The target is a DUF5611 domain-containing protein.

Target sequence: MQIQPIKRGHGKNLEGDGLRRILADVFGEEHVGESSGKYEVFYGALNPLRTWLEGKGLAVETIMKKDVDEEVARDTIKKYNQFLDRATGYTAKERIKRARKGG

Starting nanobody, numbered sequentially rather than by an antibody scheme: QLQLVESGGGLVQAGGSLRLSCTASGRIYTMGWFRQGPGKEREFVASIRWSDGSTYYADSVKGRFTISRDNAKNTLYLQMNSLKSEDTAVYYCAKGIFDSGYIFSSITAAYDVWGKGTRVTVSS

Backbone model:
């Protein structure tokens, strides 16, 4: 489990149904399951992505399919980053920079 | 704090050996070595899955290079033997986003943290 920081003021967009809507927009509604505010996504190589709000951050766990072709792998990476960008309010570059500062 | 600190590059004669190392902090799923030769795109060299030690190699280095890790020190190694002039490149240590197999580990976009690179020059 990793806790991704959420940009200040962005967390309101995730409350209620907000996180689910982002997951559905990025991965497709048919690929998103929910139980008690925790979500599972089976998409591309994600088998699954599990994610939920944890304190002021976003909990993220991934289990990956062993064998996929390169096109599926690249699409999975793209969608995963699109999800994190929308859910956290930070770009991938910003997330890396923040991780280097601790935390 | 997420950091990658590399060492081990240098000038070596063909047929010689070098050992690269890279120390990481934070949680590790997969780590890899990539290289970029003059006028070329960055290419996959080798990767290791941290949990079980599974390794993968580009065909061009198989049998000559060995990737390994020290879990206690969070340190990645690349032992390079029987070096050839075509191995001349800047070598990059990289940390993967996912706990995944070969196809992900050979894709640069699957890595989110990169070292500054260390130059390896193989002279004839």
């Amino acid at each position: 489990m990793q806790i991704q920081p959420i940009k200040r003021g962005h967390g309101k967009n995730l409350e209620g149904d907000g996180l689910r809507r982002i997951l559905a927009d990025v991965f497709g509604e048919e690929h998103v399951g929910e139980s008690s505010g925790k979500y599972e996504v089976f998409y591309g190589a994600l088998n699954p992505l599990r994610t939920w709000l944890e304190g002021k951050g976003l909990a993220v766990e991934t289990i990956m399919k062993k064998d996929v072709d390169e096109e599926v792998a690249r699409d999975t990476i793209k969608k995963y980053n699109q999800f994190l960008d929308r859910a956290t309010g930070y770009t991938a570059k910003e997330r890396i920079k923040r991780a280097r500062k601790g935390g | 704090q997420l950091q990658l600190v590399e060492s081990g590059g240098g000038l070596v004669q063909a047929g010689g050996s070098l050992r690269l190392s890279c120390t990481a902090s934070g949680r590790i799923y997969t780590m890899g070595w990539f290289r970029q030769g003059p006028g070329k795109e960055r290419e996959f060299v080798a990767s290791i899955r941290w949990s079980d030690g599974s390794t993968y190699y580009a065909d061009s280095v198989k049998g000559r290079f060995t990737i390994s890790r020290d879990n206690a020190k969070n340190t990645l190694y690349l032992q390079m033997n029987s070096l050839k002039s075509e191995d001349t490149a800047v070598y990059y240590c990289a940390k993967g986003i996912f706990d995944s197999g070969y196809i992900f580990s050979s894709i640069t976009a699957a890595y989110d943290v990169w070292g500054k690179g260390t130059r390896v020059t193989v002279s004839s």

All structures and effects described here are computed rather than measured, with each predicted complex judged at its binding interface.

The first step makes the mutation F104->P in the binder's CDR3 loop, and the modelled interaction gets much weaker. In the parent, F104 lies against target residues A45, M64, A73, T76 and I77, a largely nonpolar patch. With proline, the model cannot place the binder reliably. Proline has no aromatic ring to cover this patch and also restricts the backbone, and either could contribute. The starting design remains the parent.

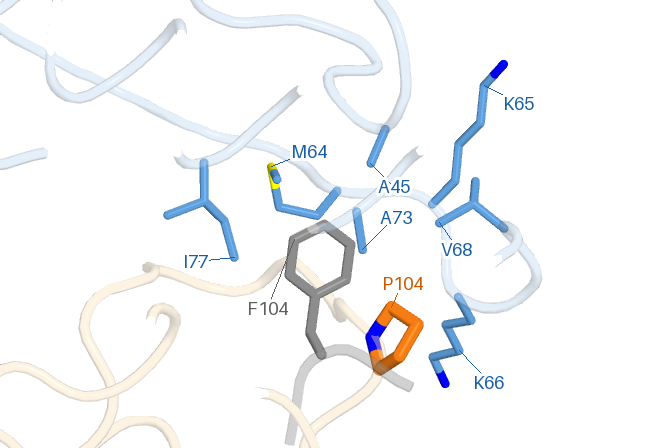
F104->P near target A45, M64, A73 and I77, with the old side chain in gray, the new one in orange and target residues in blue. These views use one predicted model apiece and draw its polar contacts as dashes; the text goes by what most predictions agree on, which may be fewer bonds.

Next comes I103->Y, which the calculation strongly disfavors. The binder's isoleucine rests on target V68 and E70, whereas the tyrosine variant has no dependable binding geometry. A compact aliphatic group can meet both a valine and the carbon stem of a glutamate, and a long, rigid phenol may not fit the same space. I103 stays.

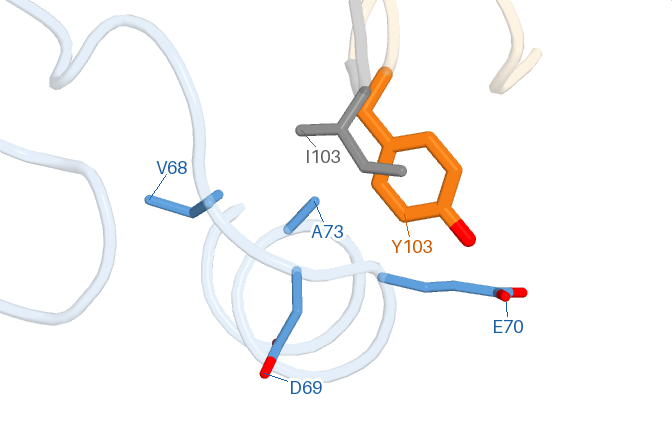
I103->Y beside target V68, D69, E70 and A73.

With A109->W, the nanobody is far less likely to bind, by the model. Its alanine only grazes target I77, and the tryptophan variant yields an uncertain complex. A light contact need not mean spare room: the indole is probably too bulky to sit beside this target helix. The mutation is dropped.

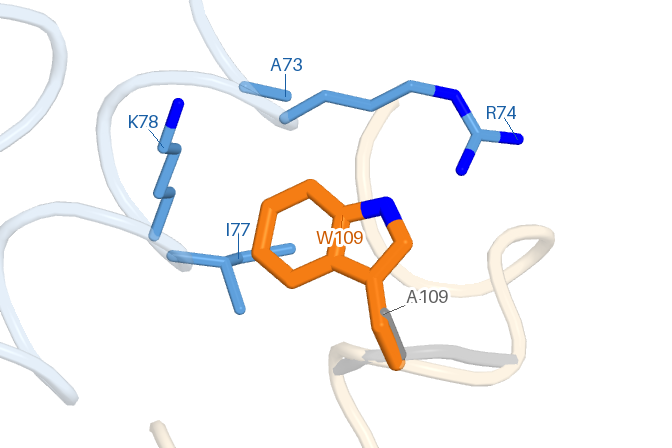
A109->W laid onto the parent's pose, with target A73, R74, I77 and K78.

The mutation F104->W greatly weakens the modelled interaction. Tryptophan preserves the aromatic character of the binder residue that covers target A45, M64, A73, T76 and I77, yet no convincing pose emerges. Together with the proline result, this suggests that the patch selects for the size and shape of a phenyl ring. F104 is retained.

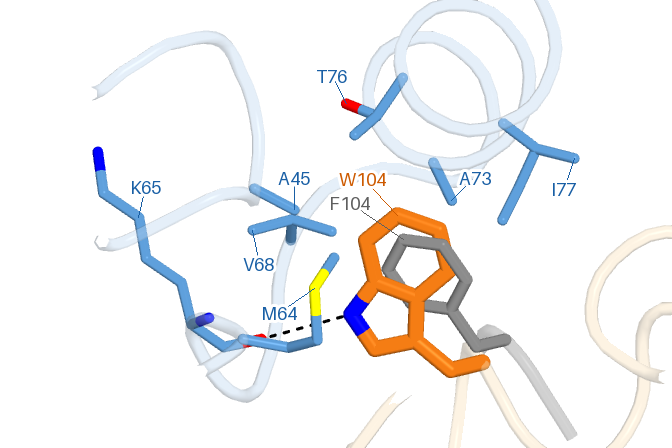
F104->W among target A45, M64, V68, A73, T76 and I77.

In the binder's CDR1, R27->L makes the modelled interaction stronger. Arginine brushes target M1, and leucine brushes target Q2 just as lightly, so the contacts do not explain the gain. Removing a positive charge near the target's amino terminus might help, as might a change in the loop's own conformation. L27 is carried forward in the new parent.

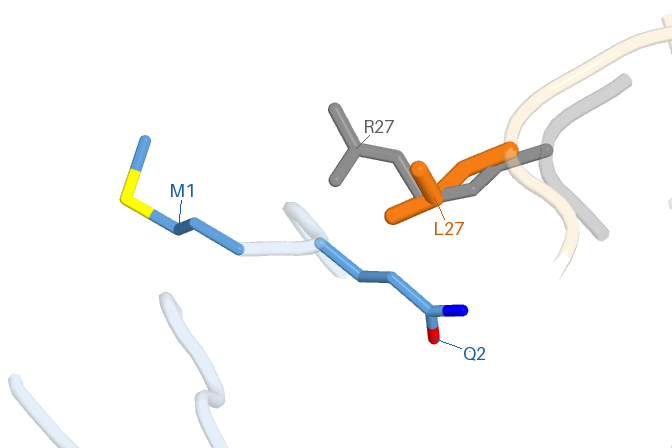
R27->L next to target M1 and Q2.

On this parent, A110->I is heavily disfavored by the calculation. The binder's A110 makes only glancing contact with target I77, and with isoleucine the binder's placement becomes doubtful. Pairing two isoleucines looks chemically reasonable, but the branched side chain may crowd the interface or distort its own loop. Alanine is kept.

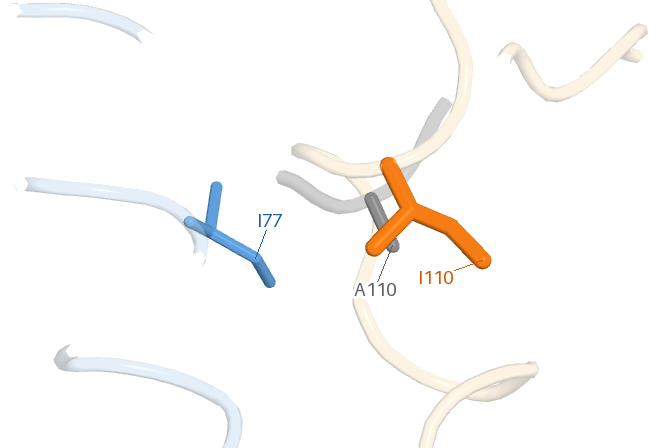
A110->I superimposed on the parent's pose, beside target I77.

After F98->V, the modelled interaction is much weaker. The binder's F98 presses against target T62, M64 and Y80, while the valine variant cannot be positioned with confidence. Valine is still hydrophobic, but it is probably too short to span these residues, and it offers no aromatic partner for the tyrosine. The parent is unchanged.

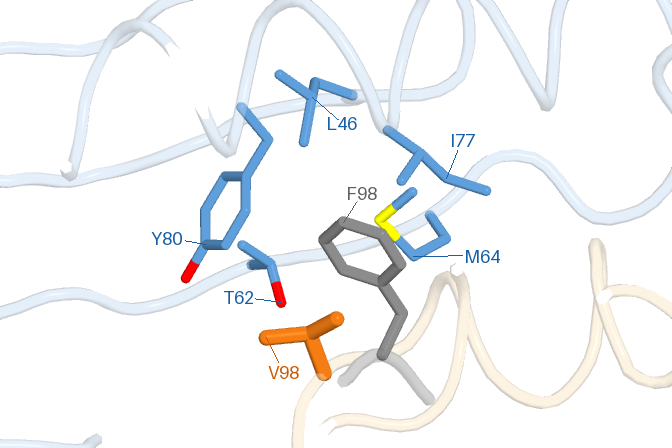
F98->V laid onto the parent's pose, with target L46, T62, M64, I77 and Y80.

The next step, G101->Y, gives a design that is more likely to bind, by the model. Glycine scarcely reaches target K66, whereas tyrosine lies against both K65 and K66 in a target loop. Aromatic rings pack well along lysine's long carbon chain, and this added surface plausibly outweighs the accompanying loss of contact between binder S100 and target M64. The parent now carries R27->L + G101->Y.

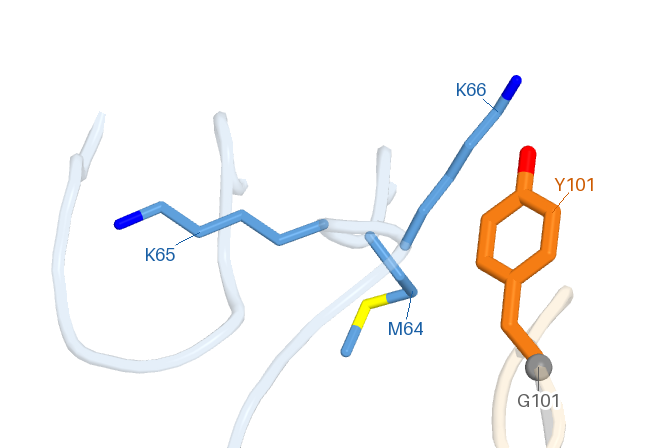
G101->Y alongside target M64, K65 and K66.

The mutation D112->F leaves the modelled interaction far weaker. In the parent, binder D112 sits against target I96. A hydrophobic replacement might seem a better match, but the phenylalanine variant has no well-defined pose. The ring may be too large, or the aspartate may help to shape the base of CDR3. D112 remains.

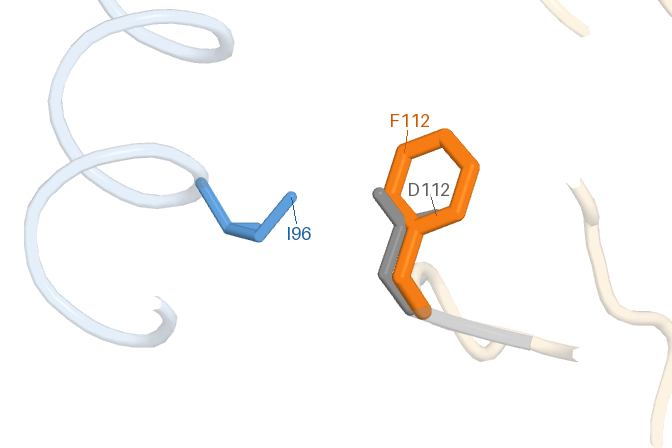
D112->F overlaid on the parent's pose, near target I96.

With F98->N, the design is strongly disfavored by the calculation. The binder's packing against target T62, M64 and Y80 gives way to an unreliable complex. Asparagine is polar and valine is not, but both are smaller than phenylalanine, so loss of the ring's broad surface is a likely common cause. The parent keeps F98.

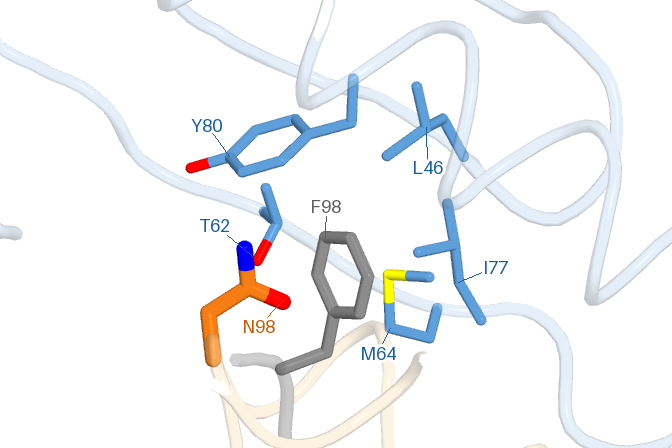
F98->N placed on the parent's pose, among target L46, T62, M64, I77 and Y80.

At the adjacent binder position, D99->V makes binding much less likely, by the model. Aspartate has only marginal contact with target M64, yet the valine variant finds no trustworthy arrangement on the target. So small a contact does not account for the result, and a role in loop conformation is one possibility. The mutation is discarded.

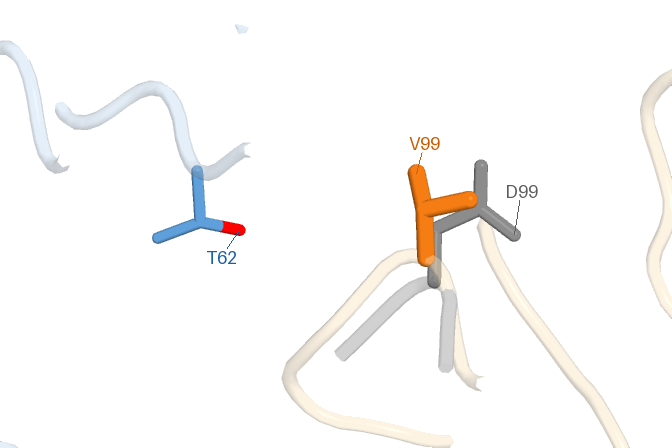
D99->V with target T62.

The modelled interaction weakens sharply with Y101->W. The binder's tyrosine lies along target K65 and K66, but with tryptophan the model is unsure where the binder sits. Since tyrosine is favored over both glycine and tryptophan, size alone is a poor guide. The wider indole may fit badly, or the hydroxyl may matter. Y101 stays.

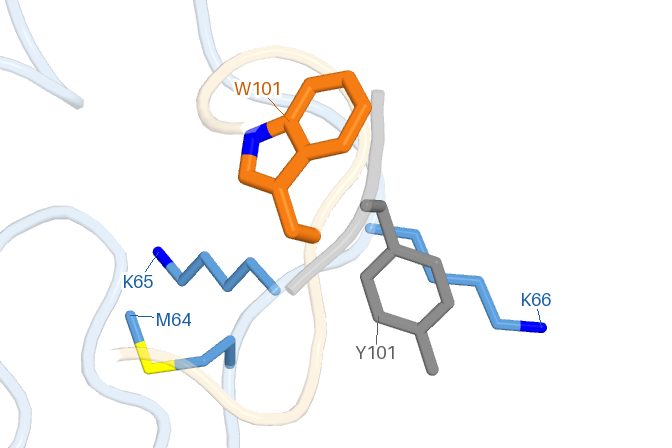
Y101->W laid onto the parent's pose, beside target M64, K65 and K66.

The step L27->Q leaves the modelled interaction about the same. In the current parent, leucine skims target M1 and Q2, and glutamine makes no persistent target contact. Hydrophobic packing therefore seems unimportant here, and the earlier gain may owe more to removing arginine than to adding leucine. With no clear advantage to glutamine, L27 is kept.

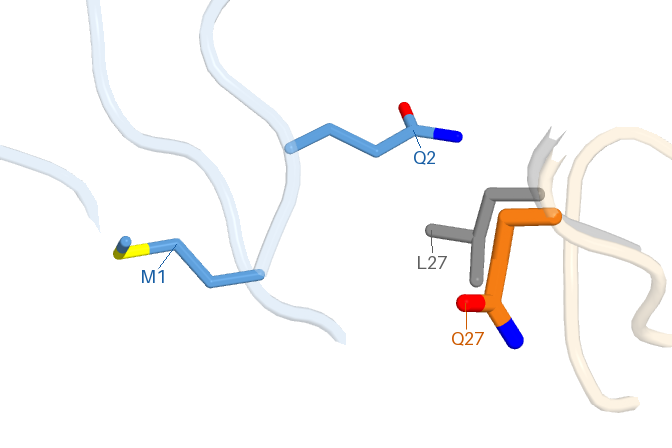
L27->Q near target M1 and Q2.

Next, F98->W produces a nanobody far less likely to bind, by the model. Phenylalanine fits against target T62, M64 and Y80, whereas tryptophan leaves the pose unresolved. A larger aromatic thus joins two smaller residues in being disfavored, which suggests a close steric match to the phenyl ring. F98 is again retained.

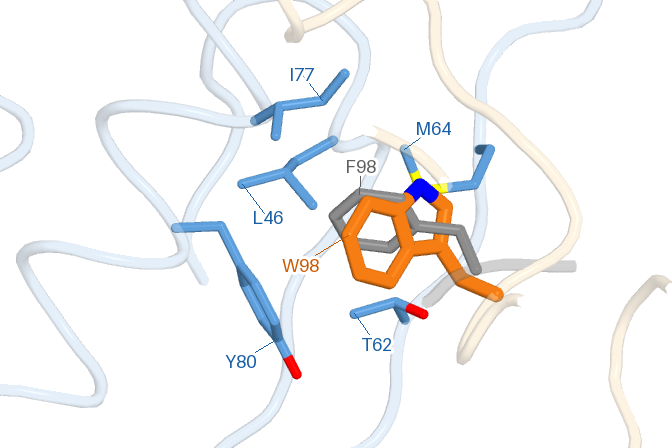
F98->W superimposed on the parent's pose, with target L46, T62, M64, I77 and Y80.

The mutation I107->D is strongly disfavored by the calculation. Binder I107 leans on target R74, so aspartate could in principle form a salt bridge, but no reliable complex is predicted. Isoleucine probably uses the nonpolar stretch of the arginine side chain. A short carboxylate would give up that packing and be costly to remove from water. The parent stands.

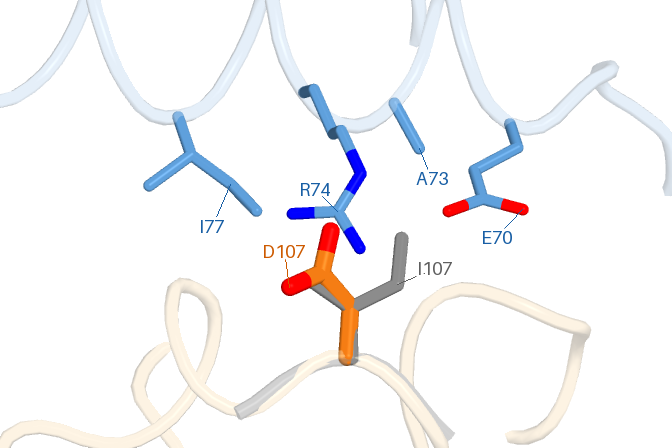
I107->D overlaid on the parent's pose, with target E70, A73, R74 and I77.

With D99->Y, the modelled interaction gets much weaker. The binder's aspartate hardly meets target M64, and tyrosine, though a plausible partner for methionine, gives no credible pose. As with valine, the contacts offer little explanation. Both results would fit a loop that depends on a small, charged residue here, and D99 is kept.

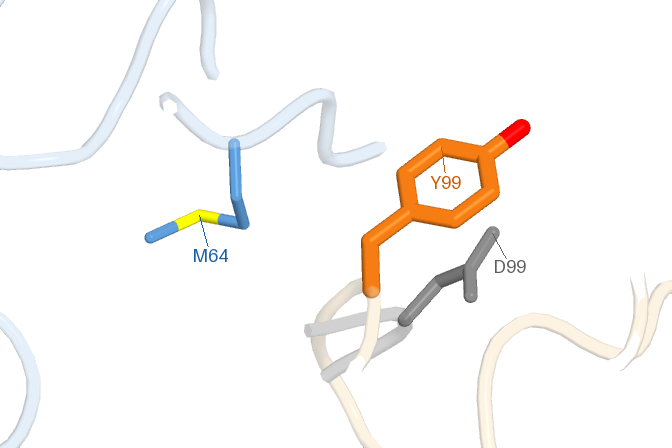
D99->Y beside target M64.

The best design overall carries R27->L + G101->Y. The calculation favors it by a wide margin over the starting nanobody, and its interface is predicted with moderate confidence.

Final sequence: QLQLVESGGGLVQAGGSLRLSCTASGLIYTMGWFRQGPGKEREFVASIRWSDGSTYYADSVKGRFTISRDNAKNTLYLQMNSLKSEDTAVYYCAKGIFDSYYIFSSITAAYDVWGKGTRVTVSS

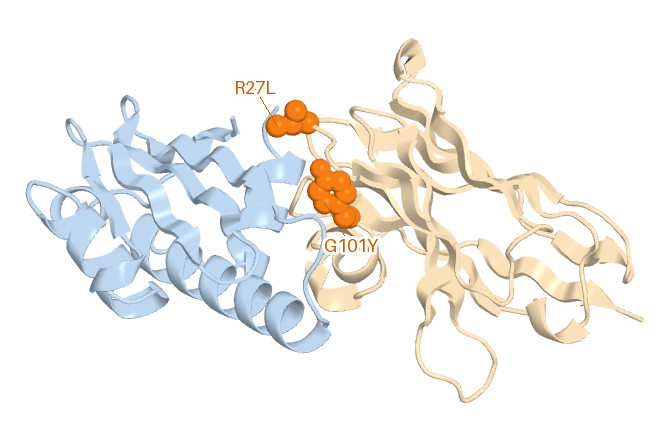
The whole final complex, with the target in pale blue, the binder in pale orange and the side chains that differ from the start as orange spheres.

Against this target, the predictions favor a closely fitted, largely hydrophobic CDR3 built around two phenylalanines. Binder F98 meets target T62, M64 and Y80, while binder F104 covers target A45, M64, V68, A73, T76 and I77. Around them, the preferred residues among those tried are tyrosine at binder position 101, against target K65 and K66, and isoleucines at 103 and 107, against target E70 and R74 respectively. Binder I97 adds packing on target Y80, although no step tests it.

A second contact area places binder D112 and V113 on target I96. Nearby, binder L2 forms a backbone-to-backbone hydrogen bond with target A99, and binder W114 forms a hydrogen bond involving the backbone with target R100. Of these binder residues, only D112 is tested.

The predictions also favor keeping the binder's small alanines at 109 and 110 and its aspartates at 99 and 112, with an uncharged leucine or glutamine at 27. They disfavor shrinking or enlarging either phenylalanine, putting tryptophan at 101 or tyrosine at 103, and trading the packing at 107 for a possible salt bridge. Added bulk is favored only where tyrosine replaces glycine and reaches the target's two lysines.